Designing a minibinder against dihydroneopterin aldolase

The target is dihydroneopterin aldolase from Cardiobacterium: MNTQDIIYIHAIKVRTVIGILPHERAMKQTLIIDCELGTDTRAAGASDDIADALNYAAICDSITAFAASANYQLLEAFAEALAATLLEQYPAENIRLDIQKPGALEATREVGLRIYRARK

The binder starts from this sequence: GIPEFSEKEILEAVAKDKELRSIYRTMMRARDQELRYTPDTEENARLREEALASYRTIKRMLLEAIAAKKAAQ

Computed backbone of the complex, before any changes:
């Protein structure tokens, strides 16, 4: 049970409708996402074959597409659905998502959420 | 009709009210997105039109909110 290797993609910028306020519902906002996936990298390390590796370019595209079609009110719902989607699509054992909503509150740099989810 | 206010009137109202500032800040982010997308590709042109539509919608919300707060005074 090797669960400690991690493939990570940091600072993914996505555009999505997010928030409960009416004016937030009227435009897509930028979220900044760090995605870290727990997976065993030994097969790819042994073969040096891209077909054996977790495809981080495809994962980034999946995250971007997910956000583009999403319109959640809460970061919690966005994060939960995104984590479930990625764990279903990719052979990762677990995922950590760090999601930042820049400029969400006056006088703050960002409001954010970090979650960890494992394959059921 | 949409209520009309001068830029000075808008800024004065926004300075005094956190809810109006939240709407104003979002309106300005839509404006910034519009200006960021040079219409040199179909995708950028679409994104620019989307941002402009958002700006107009949020500006209407701001002007209506200012009017409602003045009526409540």
């Amino acid at each position: 049970m090797n669960t400690q290797d991690i493939i990570y993609i940091h600072a993914i910028k996505v555009r999505t409708v997010i928030g409960i306020l009416p004016h937030e519902r009227a435009m897509k906002q930028t979220l900044i996402i760090d995605c870290e996936l727990g997976t065993d990298t030994r097969a790819a390390g042994a073969s040096d074959d891209i077909a054996d590796a977790l495809n981080y370019a495809a994962i980034c595209d999946s995250i971007t597409a997910f956000a583009a079609s999403a319109n959640y009110q809460l970061l919690e719902a966005f994060a939960e659905a995104l984590a479930a989607t990625l764990l279903e699509q990719y052979p990762a054992e677990n995922i950590r998502l760090d999601i930042q909503k820049p400029g969400a509150l006056e006088a703050t740099r960002e409001v954010g959420l970090r979650i960890y989810r494992a394959r059921k | 009709g949409i209520p009309e206010f001068s830029e000075k009137e808008i800024l004065e109202a926004v300075a005094k009210d956190k809810e109006l500032r939240s709407i104003y800040r979002t309106m300005m982010r839509a404006r910034d997105q519009e200006l960021r997308y040079t219409p040199d590709t179909e995708e950028n042109a679409r994104l620019r039109e989307e941002a402009l539509a958002s700006y107009r919608t949020i500006k209407r919300m701001l002007l209506e909110a200012i009017a409602a707060k003045k009526a409540a005074q």

All structures here are computational predictions, and every outcome is calculated from the modelled interface rather than measured.

The first trial makes I23K+E50A in the starting binder, our initial template. I23 rests against the target's H23, and E50 forms a salt bridge with the target's R15. The thing to know about this pair is that it greatly weakens the predicted interaction. The variant has no reliable binding pose. Losing either the nonpolar contact or the charge pair could be responsible.

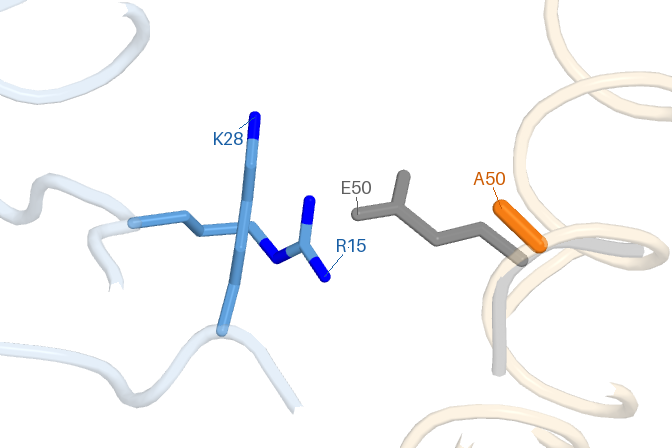
E50A laid onto the template's pose near target R15 and K28, with the old side chain gray, the new one orange and target residues blue. Only one of the repeated predictions is pictured each time, with dashes for its possible hydrogen bonds; the text follows the consensus of the predictions, so the two can differ.

Next comes R29M+Q33N. The binder's R29 touches target M27 and hydrogen-bonds to target Q29, while Q33 bonds to the target's R15 and K28 backbone. Computed against the template, the outcome is flat for binding, so neither substitution is kept. N33 preserves both hydrogen bonds and M29 moves against target G103, but binder A30 and E50 lose their contacts. The shorter amide seems an adequate stand-in.

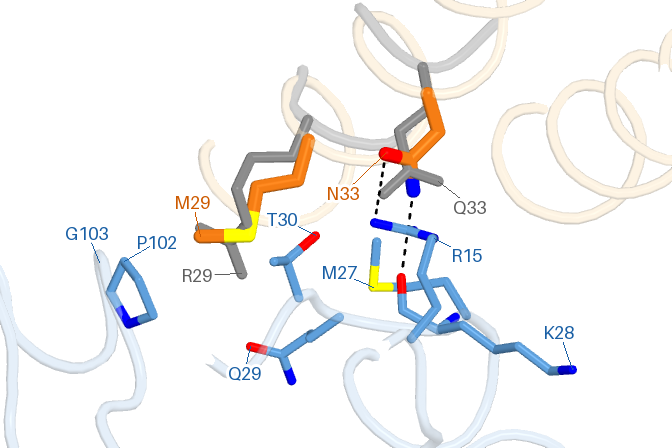
R29M+Q33N with target R15, M27, K28, Q29 and G103.

I23E+E50D returns to the residues that meet target H23 and R15. With these in place, predicted binding falls sharply, and no dependable pose emerges. Binder position 23 has now carried both charges with similar results, suggesting that it needs a nonpolar side chain, although E50 changed each time too.

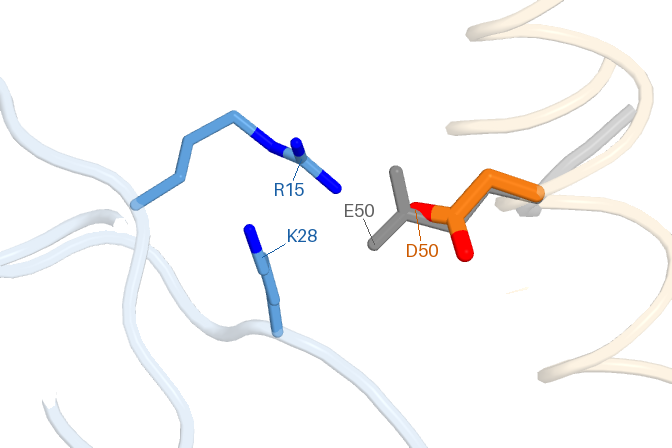
E50D laid onto the template's pose, beside target R15 and K28.

In A30I+S54M, both original residues lie against target M27, and S54 also hydrogen-bonds to the backbone of target A26. This variant loses much of its predicted affinity. It cannot be placed on the target with any certainty, but a plausible reading is that larger side chains crowd a spot where the proteins sit close together.

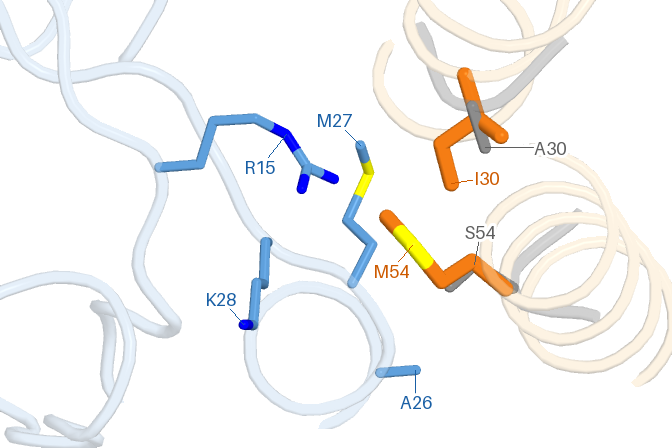
A30I+S54M laid onto the template's pose, with target R15, A26, M27 and K28.

T26Y+Q33N replaces a threonine touching target H23 and M27, and again shortens the glutamine bonded to target R15 and K28. This pair is expected to strengthen the complex, and it becomes the template. Y26 spreads across the target's H23, E24, M27 and Q29, hydrogen-bonding to E24 and Q29, while N33 only grazes the surface. The broad aromatic ring is the likelier source of the gain, since Q33N brought none in its earlier pairing.

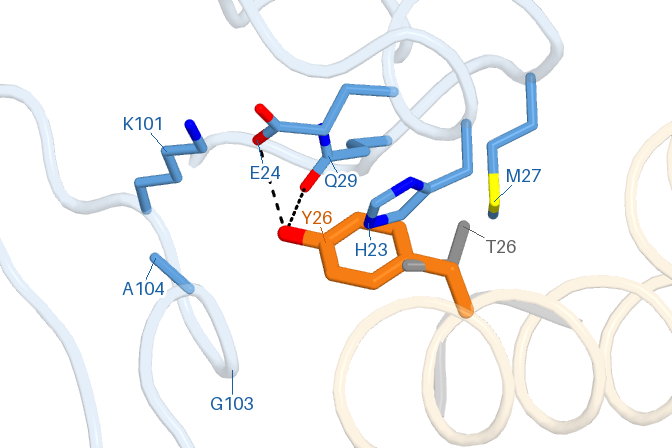
T26Y among target H23, E24, M27 and Q29.

Y37Q+I58L alters a loop tyrosine that brushes target R15 and a helix 3 isoleucine nestled against target H23, A26 and M27. The variant's affinity is estimated to be lower than the template's. Q37 makes no lasting contact, L58 misses target A26, and binder A30 and S54 lose their packing with target M27. Leucine branches farther from the backbone than isoleucine and may fit less snugly, though the loop change could also contribute.

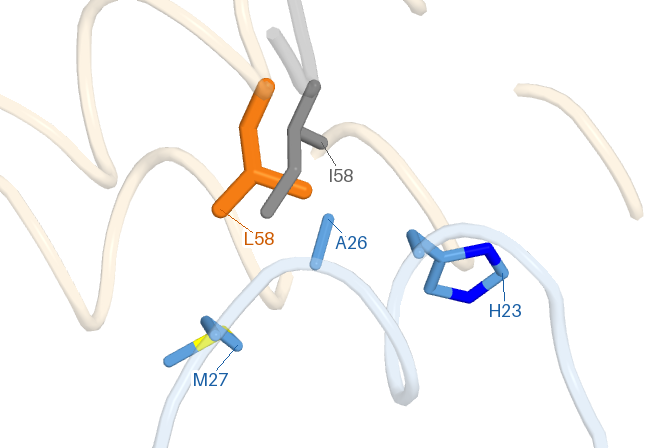
I58L beside target H23, A26 and M27.

R29M+Y37T changes the same tyrosine near target R15, plus an arginine that now hydrogen-bonds to the target's Q29 and the backbone of its P102 and G103. The thing to know here is that the modelled interaction strengthens, so both substitutions are carried forward. M29 only skims the target and T37 has no stable contact, so their own contacts do not explain the gain. It may come from small adjustments elsewhere: binder R21 settles against target E106, R25 bonds to the backbone of target A104, and N33 leans on target R15.

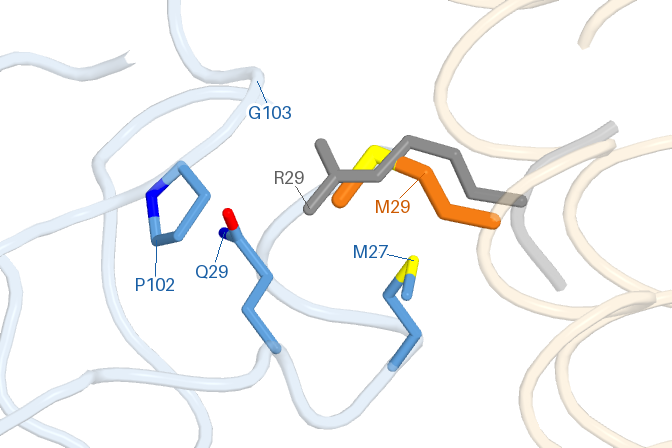
R29M with target M27, Q29, P102 and G103.

The next trial is R25E+M61Q. R25 hydrogen-bonds to the target's backbone at G103 and A104 and lies along its E106, while M61 covers target P22 and H23. Computed against the template, the outcome is strongly negative for binding. E25 touches target L105 instead, binder R21 loses its salt bridge to target E106, and Q61 bonds to the backbone of target P22 and H23. Glutamate cannot donate arginine's hydrogen bonds and probably repels E106, though Q61 may share the blame.

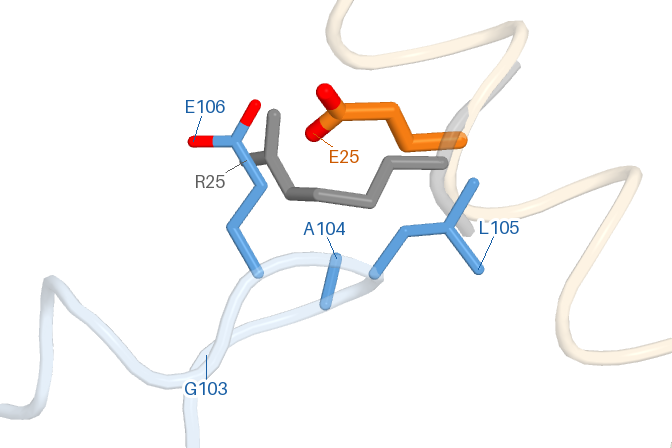
R25E beside target G103, A104, L105 and E106.

E50W+S54I changes helix 3, where E50 now pairs with target K28 and S54 meets the target's A26 backbone and M27. With these in place, computed binding falls steeply, leaving no trustworthy pose. Both trials that enlarge S54 also remove its hydroxyl, so a small polar residue may matter here, although neither tests that alone.

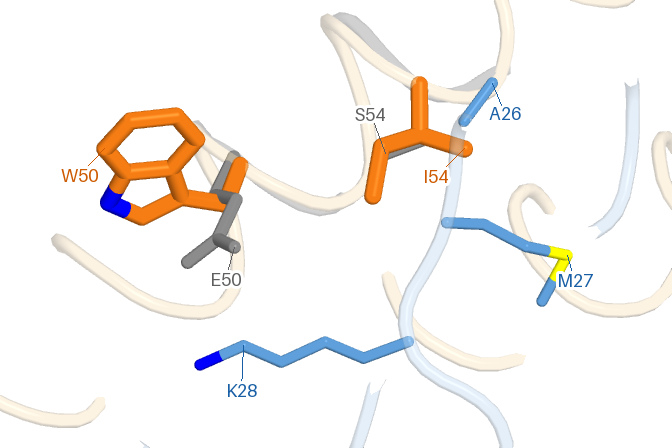
E50W+S54I laid onto the template's pose, with target A26, M27 and K28.

R21E+S22K replaces the salt-bridge partner of target E106 and a serine hydrogen-bonded to target H23. The variant is predicted to lose a great deal of affinity. E21 has no steady partner, K22 only brushes target L21 and H23, and binder I23 slips off target H23. Charge reversal near E106 is a likely cause, and a long lysine may be a poor replacement for serine's short-range bond.

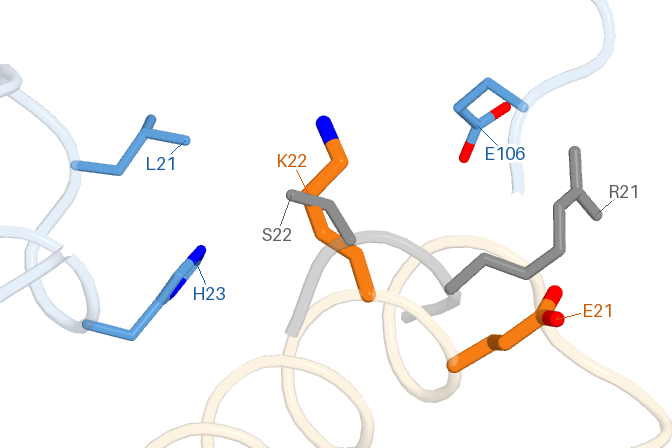
R21E+S22K with target L21, H23 and E106.

In N33Q+E50D, the original asparagine touches target R15 and bonds to the backbone of target K28, whose side chain forms a salt bridge with binder E50. The pair is expected to leave the complex about as strong as before, and the template stays. Q33 keeps the backbone bond, while D50 loses touch with the target. That salt bridge appears to be worth little, which also points to I23E as the main problem in the earlier I23E+E50D.

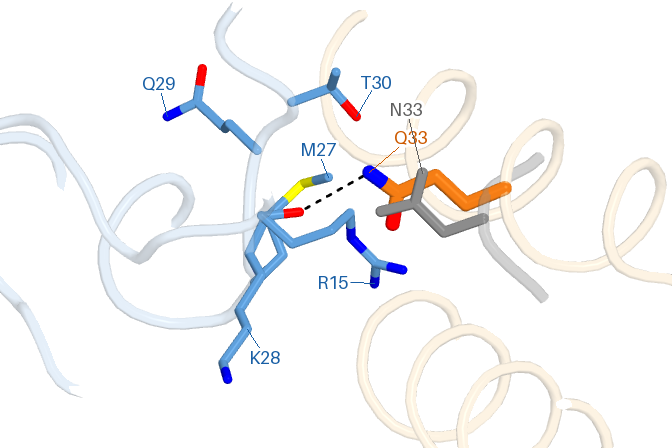
N33Q with target R15, M27, K28, Q29 and T30.

R25W+M29V swaps the arginine holding the target's G103, A104 and E106, and the methionine loosely adjoining target M27. This variant's affinity is estimated to be below the template's. W25 retains the G103 bond and E106 contact but loses the A104 bond. V29 sits against target M27, and binder Y26 trades its bond with target Q29 for one with target A104. Tryptophan can donate a hydrogen bond but has no charge, so it may replace arginine only in part.

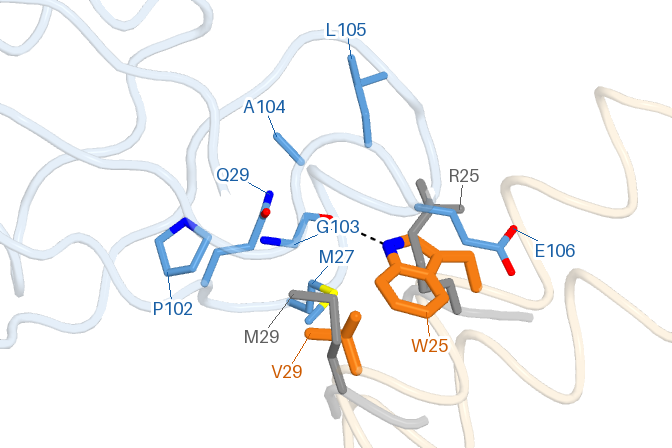
R25W+M29V with target M27, Q29, G103, A104 and E106.

R25T+E50D changes that same loop-binding arginine along with the partner of target K28. The thing to know about this combination is that it severely weakens the predicted interaction. T25 scarcely reaches target G103, and D50 again makes no stable contact. Because E50D was tolerated alongside N33Q, the loss probably comes from giving up arginine's reach and charge.

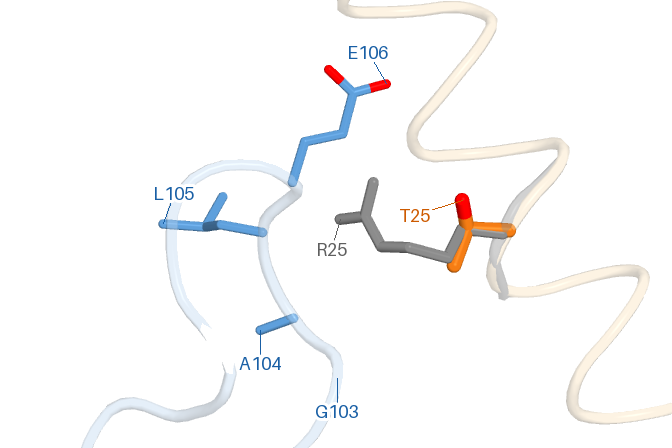
R25T beside target G103, A104, L105 and E106.

Y26F+N33D removes the hydroxyl that bonds to target E24 and Q29, and puts an acid in place of the amide touching target R15 and K28. Computed against the template, binding is about level, so the pair is not adopted. F26 covers the same target residues as tyrosine without its hydrogen bonds, and D33 forms a salt bridge with target R15. The ring may matter more than its hydroxyl, or the new charge pair may offset a loss.

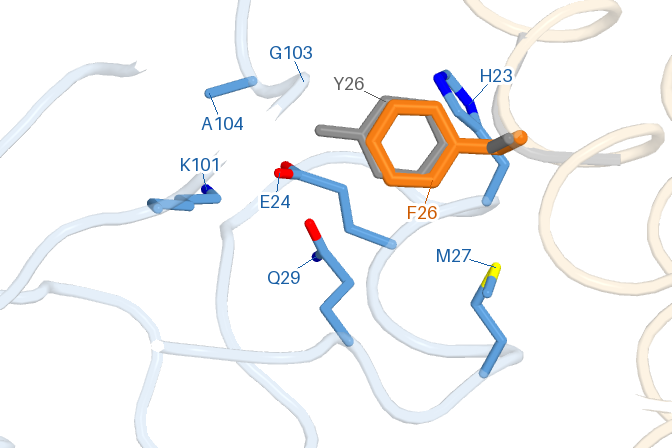
Y26F among target H23, E24, M27 and Q29.

R36E+L47E changes residues in helices 2 and 3, neither in regular contact with the target. With these in place, predicted binding rises, and the variant becomes the template. E36 forms a salt bridge with target R15, which also gains a hydrogen bond from binder T37. E47 stays off the interface, and E50 loses its salt bridge to target K28. Turning a like charge near R15 into an opposite one is the likeliest explanation, though E47 is not tested separately.

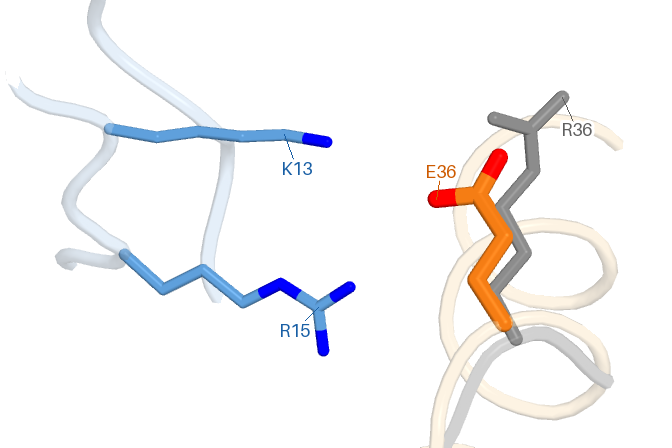
R36E with target K13 and R15.

N33Y+I58F puts aromatic rings where asparagine meets target R15 and K28, and where isoleucine meets target H23, A26 and M27. The variant suffers a large loss of predicted affinity and has no credible pose. Either ring may be too bulky, and the earlier I58L result is consistent with position 58 being sensitive to shape.

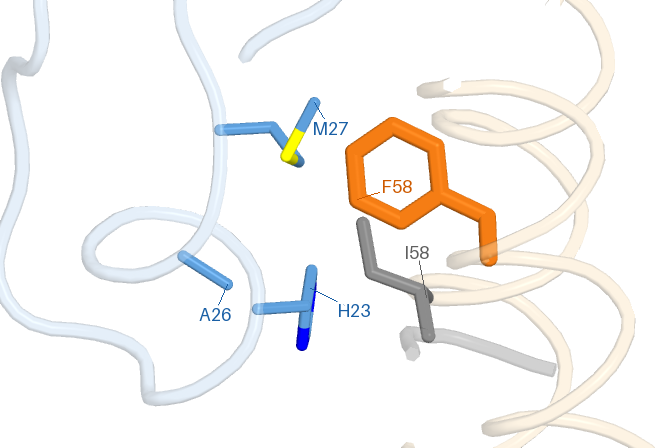
I58F laid onto the template's pose, beside target H23, A26 and M27.

The best design overall carries T26Y+R29M+Q33N+R36E+Y37T+L47E. Its interface is confidently modelled, and it is predicted to bind far better than the starting design. Its sequence is: GIPEFSEKEILEAVAKDKELRSIYRYMMMARDNELETTPDTEENAREREEALASYRTIKRMLLEAIAAKKAAQ

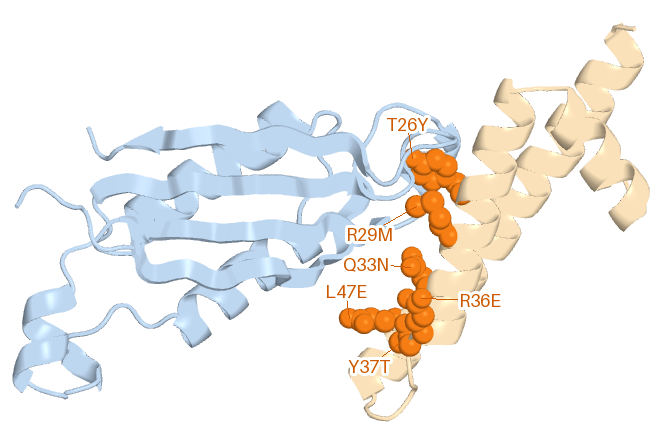
The whole final complex, with the target pale blue, the binder pale orange and side chains that differ from the start as orange spheres.

Against this target, the predictions favor a binder that covers the patch around target H23 and M27 with an aromatic ring at binder position 26, surrounded by nonpolar I23, I58 and M61 and small S22, A30 and S54. On either side they favor complementary charge: arginines at binder positions 21 and 25 for the target's G103 to E106 loop, and glutamate at 36, supported by T37, for target R15. Binder position 33 accepts an amide or a small acid, and the salt bridge from position 50 looks dispensable.

Because the substitutions came in pairs, the warnings are inferences. The predictions argue against acids at binder positions 21 and 25, any replacement of R25 tried here, charge at 22 or 23, extra bulk at 30 or 54, and reshaping I58.